# Reading a Copper Chaperone's Surface: A Nanobody Case Study

The surface considered here belongs to the cytochrome c oxidase copper chaperone of flowering plants (Mesangiospermae), a small protein that helps deliver copper to the respiratory enzyme cytochrome c oxidase. The binder, a nanobody, covers a lysine-bearing loop that runs into a pair of cysteines, one face of the helix that follows, and a short greasy stretch near the chain's end. Positive charge, negative charge and oily patches lie close together, so a side chain that suits one spot may be wrong a few ångströms away.

Everything said here about structure and binding comes from computer prediction; nothing was measured, and whether any of these designs really binds is unknown.

Target sequence: MGNSTSVKTEASDSAEQPAAPAPAPETKPKKKICCACPDTKKLRDDCIVQNGEDACGKFIEAHLQCLRAEGFNV

Starting nanobody: QVQLQESGGGLVQAGGSLRLSCAGSGRLDDVAMYAWFRQAPGKEREFVSSIDARPPATVYRDSVKGRFTIARDNAANAVYLQMNSLKPEDTAVYYCAAEFYYDEDDYWGQGTQVTVSS

Residues are numbered sequentially along each chain. In the starting model, binder CDR2 lay along the target helix: Asp52 formed salt bridges with target Lys41 and Arg44, though close to the like-charged Asp45, while Pro55 packed against Asp45, Ile48 and Val49. In CDR3, Asp106 formed a salt bridge with target Lys32, and Glu99 packed on Lys32 and Cys34. Met33 in CDR1 covered target Ile33 and Cys34. Framework Phe47 and CDR2 Val59 packed on target Val74, and framework Asp62 paired backbone to backbone with target Asn73.

Each step below changed the best design so far, called the reference.

## 1. P55Y

P55Y replaced a compact CDR2 proline with a large aromatic residue. The mutation was predicted to be harmful, and the reference stayed as it was. Pro55 had packed on target Asp45, Ile48 and Val49; Tyr55 kept Asp45 and Val49 but lost Ile48. The larger ring probably fitted this part of the helix less well.

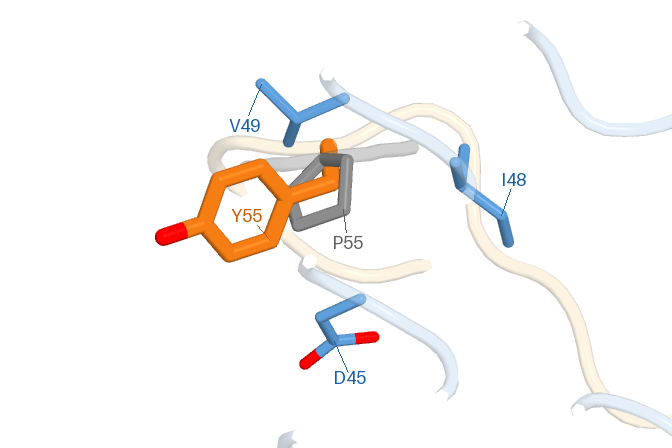
P55Y in close-up, with the old side chain in gray, the new one in orange and target residues Asp45, Ile48 and Val49 in blue. The close-ups each come from a single predicted structure, whose polar contacts are dashed; the text counts only contacts that most of the models share.

## 2. P55A + P56Q + A57D

These three neighbors sit in CDR2, facing the target helix. Together the mutations were predicted to weaken binding greatly, and they were dropped. Pro55 had supplied the main packing, while Pro56 and Ala57 made only slight contacts. Alanine offers less surface than proline, which may have contributed, but the model gave no reliable placement for the new side chains, and the three effects cannot be separated.

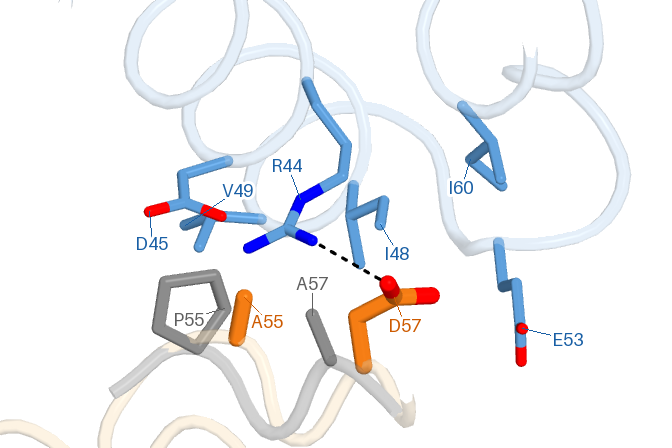
P55A and A57D in close-up, with target residues Arg44, Asp45, Ile48, Val49, Glu53 and Ile60.

## 3. D52E

D52E lengthened a CDR2 acid while keeping its charge. Predicted affinity decreased, so Asp52 remained in the reference. Asp52 had bridged target Lys41 and Arg44 beside Asp45. Because the charge was unchanged, the added length is the likelier problem, although the position of Glu52 was too uncertain to show how.

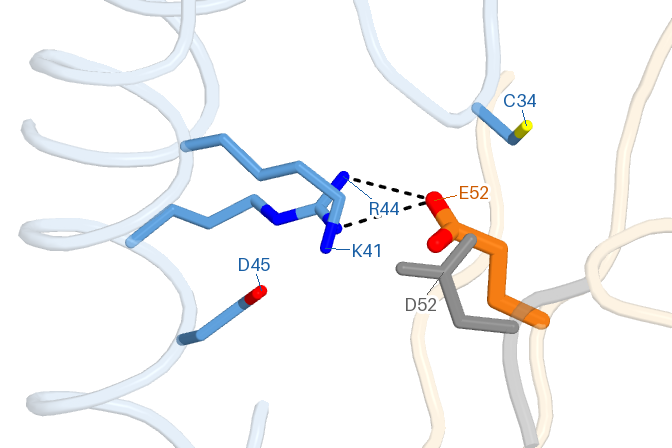
D52E in close-up, beside target residues Cys34, Lys41, Arg44 and Asp45.

## 4. P56E + Y101F + E104Y

This step changed one CDR2 residue and two in CDR3. The combination was predicted to be deleterious and was not kept. All three original residues had only grazed the target: Pro56 at Glu53, Tyr101 at Cys35 and Lys41, and Glu104 at Lys30 and Lys32. One possible cost is the new acid, Glu56, near target Glu53, but such slight contacts do not explain the result with any certainty.

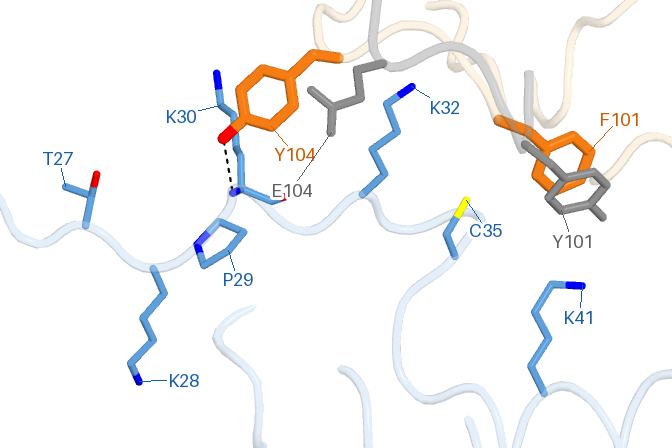
Y101F and E104Y in close-up, with target residues Thr27, Lys28, Pro29, Lys30, Lys32, Cys35 and Lys41.

## 5. D103E

D103E exchanged one CDR3 acid for a longer one. It was predicted to be beneficial and became part of the new reference. The residue's backbone hydrogen bond to target Lys32 was present before and after, so that contact cannot account for the gain. Elsewhere, binder Ala57 now packed on target Arg44 and binder Arg61 on Asn73. Why a longer acid at 103 should favor these distant contacts is not clear.

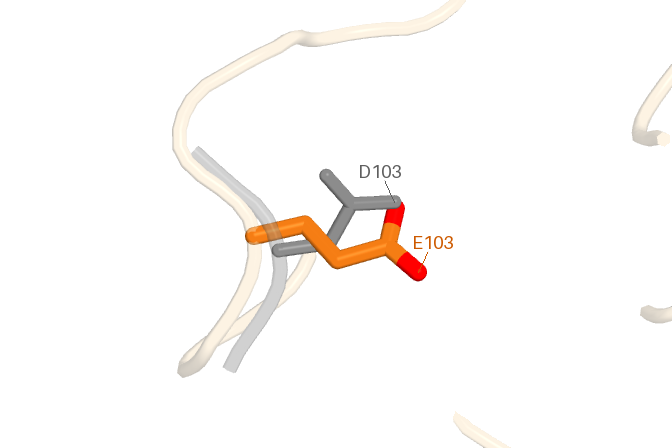
D103E in close-up, with no target residue near enough to be drawn.

## 6. P55G + Y101D + E103F

One CDR2 mutation was joined to two in CDR3. Predicted affinity fell sharply, and the reference was retained. The binder shifted on the target. Gly55 lost the packing on Asp45, Ile48 and Val49; Asp101 lost Tyr101's hydrogen bond to Lys41; and Phe103 lost the backbone hydrogen bond to Lys32. Binder Glu104 took up a backbone bond to Lys32, and Pro56 packed on Ile48, apparently without making up the loss. Glycine's lack of a side chain plausibly contributed.

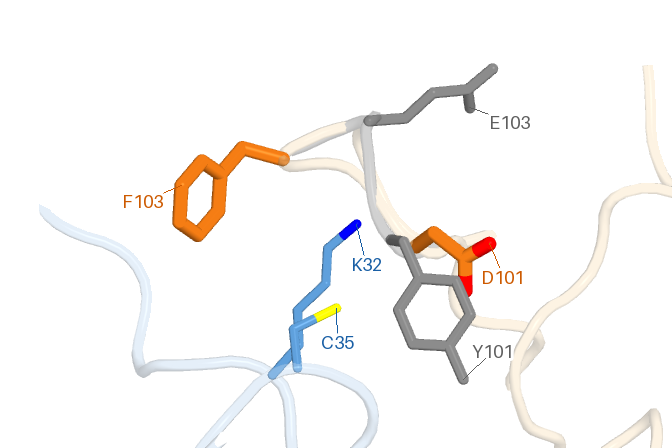
Y101D and E103F in close-up, with the old binder laid onto the new pose and target residues Lys32 and Cys35 shown.

## 7. A57G + T58D + Y101A

Here two adjacent CDR2 residues and one in CDR3 changed. The set was predicted to be strongly harmful, so none was carried forward. Gly57 kept only a trace of Ala57's packing on target Arg44, Asp58 faced the like-charged Glu53, and Ala101 lost the hydrogen bond to Lys41. Less side-chain surface and added charge repulsion are reasonable suspects, but their shares are unknown.

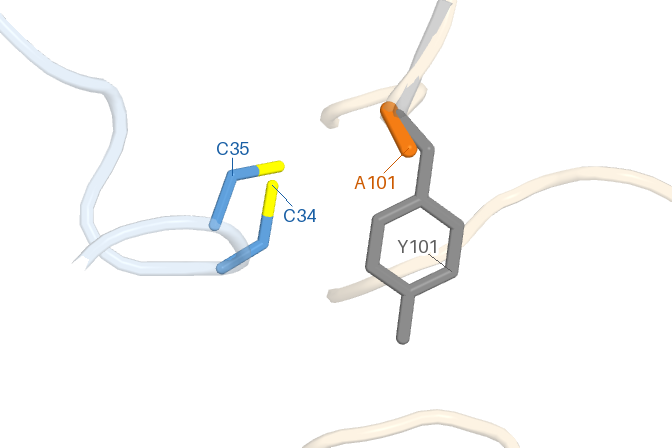
Y101A in close-up, with the old binder laid onto the new pose and target residues Cys34 and Cys35 shown.

## 8. M33Q + D52E + D106Y

This step touched CDR1, CDR2 and CDR3 at once. It was predicted to weaken binding severely, and the reference stood. Met33 had packed on target Ile33 and Cys34, Asp52 had bridged Lys41 and Arg44, and Asp106 had bridged Lys32. Tyrosine carries no charge to replace that last bridge, a likely part of the cost. The new side chains could not be placed dependably.

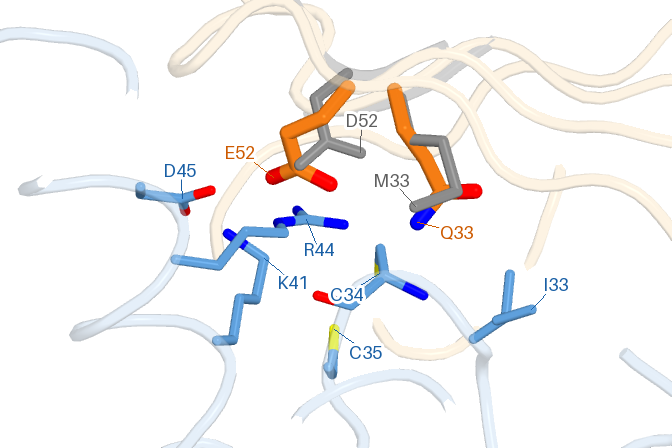
M33Q and D52E in close-up, laid onto the earlier design's pose, with target residues Ile33, Cys34, Cys35, Lys41, Arg44 and Asp45.

## 9. D52Q

D52Q removed the charge from the CDR2 residue facing target Lys41 and Arg44. On its own in this reference, the mutation was predicted to be highly deleterious, and Asp52 was kept. Glutamine is polar but cannot form a salt bridge, which may explain the loss here. The model did not settle where Gln52 would lie.

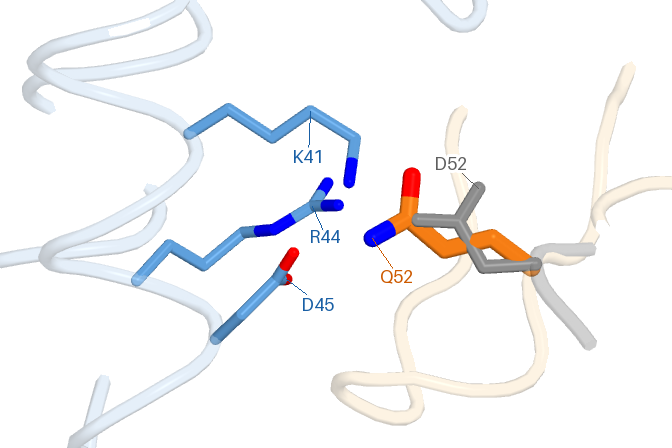
D52Q in close-up, laid onto the earlier design's pose, with target residues Lys41, Arg44 and Asp45.

## 10. D52L + Y101Q + E104R

A greasy residue entered CDR2 while two CDR3 side chains changed. Together they were predicted to be very harmful and were set aside. Leu52 could replace neither the charge nor the polarity that Asp52 offered Lys41 and Arg44, and Arg104 placed positive charge near target Lys32. Both are plausible costs, though the arrangement of the new residues remained unclear.

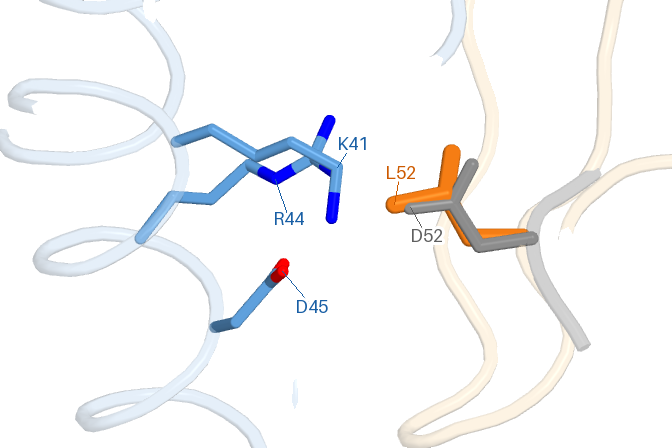
D52L in close-up, laid onto the earlier design's pose, with target residues Lys41, Arg44 and Asp45.

## 11. M33A + A57I + E99L

One residue changed in each CDR. The trio was predicted to strengthen binding and became the new reference. Ile57 widened Ala57's packing from target Arg44 to Asp45 and Ile48 as well. In exchange, Ala33 made only slight contact with Cys34, Leu99 kept Cys34 but gave up Lys32, and Tyr101 lost its hydrogen bond to Lys41. The broader greasy surface at 57 may have outweighed these losses, but no single mutation can be credited.

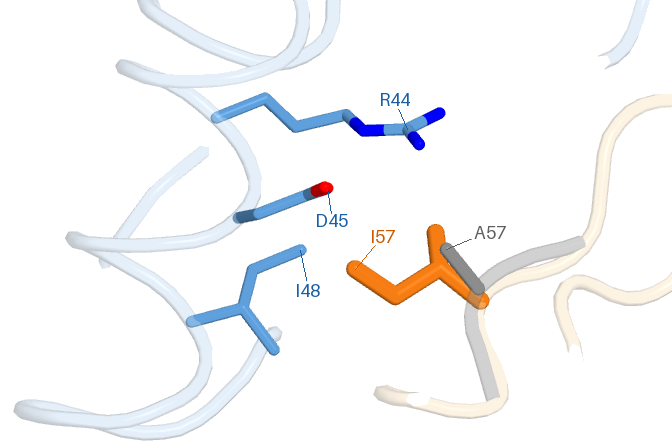
A57I in close-up, with the old binder laid onto the new pose and target residues Arg44, Asp45 and Ile48 shown.

## 12. I57T + Y101F + E104I

The CDR2 isoleucine became a smaller, polar threonine, alongside two CDR3 mutations. Predicted affinity dropped heavily, and the reference was unchanged. Ile57 had packed on target Arg44, Asp45 and Ile48, whereas Tyr101 touched the target lightly and Glu104 not steadily at all. Reduced greasy surface at 57 is therefore a sensible suspect, though not an isolated one.

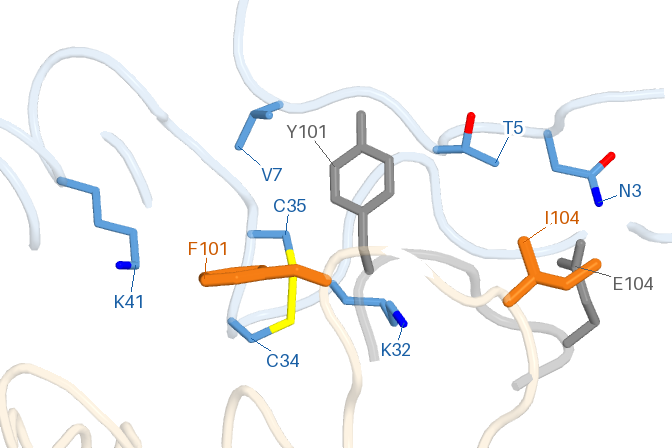
Y101F and E104I in close-up, laid onto the earlier design's pose, with target residues Asn3, Thr5, Val7, Lys32, Cys34, Cys35 and Lys41.

## 13. I57W + V59G + L99W

Two positions received bulky tryptophan, and a CDR2 valine was cut back to glycine. This was predicted to be strongly deleterious and was rejected. Val59 had packed on target Val74, a contact glycine has no side chain to make. Ile57 and Leu99 had already been packing on the helix and on Cys34, respectively; extra bulk may not have fitted, but the prediction left the new placements unresolved.

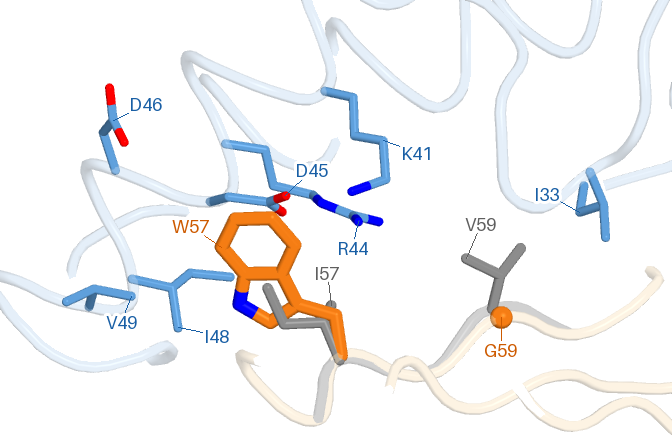
I57W and V59G in close-up, laid onto the earlier design's pose, with target residues Ile33, Lys41, Arg44, Asp45, Asp46, Ile48 and Val49.

## 14. D52Q + Y101E + Y102D

D52Q returned, now with two new acids in CDR3. The combination was predicted to be helpful and replaced the reference. Gln52 hydrogen-bonded to target Lys41, Arg44 and Asp45, Glu101 packed on Cys35, and Asp102 made a backbone hydrogen bond to Lys32. Ile57 also reached Ile60. The added acids may suit this lysine-bearing surface and offset the charge lost at 52, but their effects were not separated. D52Q alone had fared badly in an earlier reference, so its value appears to depend on its surroundings.

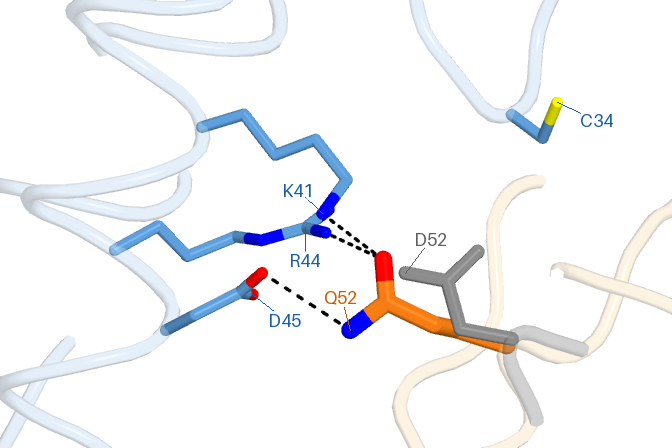
D52Q in close-up, with target residues Cys34, Lys41, Arg44 and Asp45.

## 15. Q52R + F100S + E103D

One CDR2 and two CDR3 residues changed. The group was predicted to be severely harmful, leaving the reference in place. Arg52 brought positive charge toward target Lys41 and Arg44, a probable source of repulsion. Phe100 had made a backbone hydrogen bond to Lys32, and Glu103 had packed on the same lysine; the fate of both contacts was uncertain.

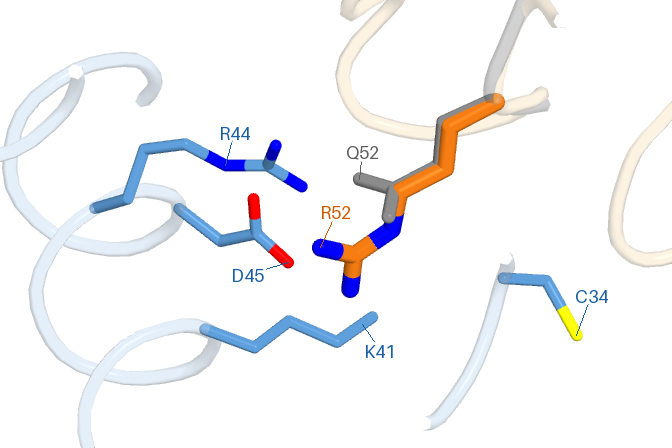
Q52R in close-up, laid onto the earlier design's pose, with target residues Cys34, Lys41, Arg44 and Asp45.

## 16. E101Y + D102Y + D106M

Three CDR3 acids gave way to uncharged residues. Binding was predicted to weaken greatly, and all three acids were retained. Glu101 had packed on target Cys35, Asp102 had bonded to Lys32 through its backbone, and Asp106 had both packed on and bridged Lys32. Loss of negative charge beside that lysine is the simplest inference, with no way to rank the three.

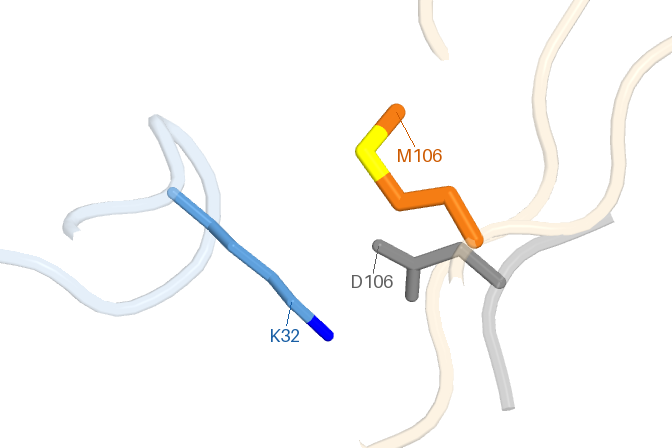
D106M in close-up, laid onto the earlier design's pose, with target residue Lys32.

## 17. I57D

I57D put an acid in place of the greasy CDR2 residue. This single mutation was predicted to be highly deleterious, and Ile57 stayed. Asp57 gained a salt bridge with target Arg44 but lost the packing on Ile48 and Ile60 and sat near like-charged Glu53. The binder also shifted, losing the backbone pairing between its Asp62 and target Asn73. The new bridge evidently did not repay the lost greasy contact and added repulsion in the model.

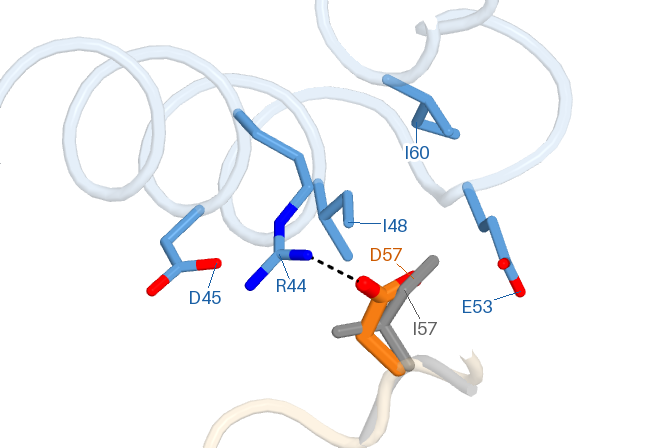
I57D in close-up, with target residues Arg44, Asp45, Ile48, Glu53 and Ile60.

## The best design and what the target wants

The overall best was the design from step 14, which combined M33A, D52Q, A57I, E99L, Y101E, Y102D and D103E. It was predicted to bind far better than the starting nanobody, with a confidently modelled interface.

Final nanobody: QVQLQESGGGLVQAGGSLRLSCAGSGRLDDVAAYAWFRQAPGKEREFVSSIQARPPITVYRDSVKGRFTIARDNAANAVYLQMNSLKPEDTAVYYCAALFEDEEDDYWGQGTQVTVSS

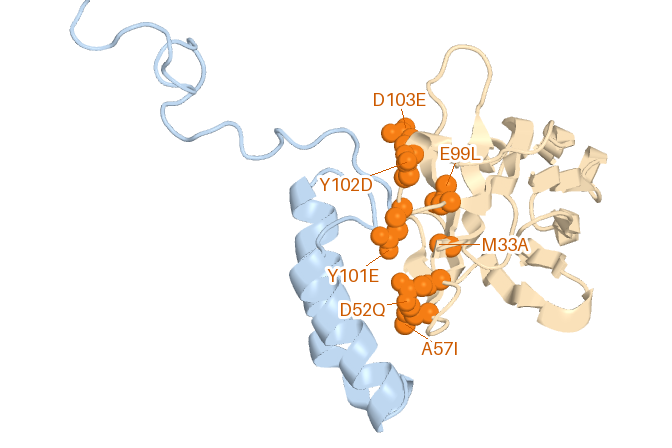
The whole final complex, with the target in pale blue, the binder in pale orange and the side chains that differ from the start as orange spheres.

Along the target helix, the predictions favor a compact proline at binder position 55: tyrosine was worse alone, and alanine and glycine were worse in combinations. Position 57 favors a medium-sized greasy residue. Isoleucine packs on Arg44, Ile48, Glu53 and Ile60; aspartate failed there alone, and glycine, threonine and tryptophan failed in company. Position 52 needs a polar partner for Lys41 and Arg44, but which one depends on context: aspartate served the earlier references, glutamine the final one. Glutamate, leucine and arginine there all accompanied losses.

Around target Lys32, the predictions favor negative charge in CDR3. Asp106 supplies the salt bridge, and replacing it always accompanied a large loss. Glutamate at 103 is supported by a single-mutation gain, while acids at 101 and 102 are supported only as part of a set. Leu99 offers a modest greasy contact to Cys34, and Met33 proved dispensable in combination.

Near the chain's end, Phe47 and Val59 cover Val74, and Asp62 pairs with Asn73. These are sensible contacts to keep, although only Val59 was mutated directly, and never alone. What the predictions advise against is positive charge facing Lys41 and Arg44, further acids near Glu53, and loss of greasy surface over Ile48 and Ile60.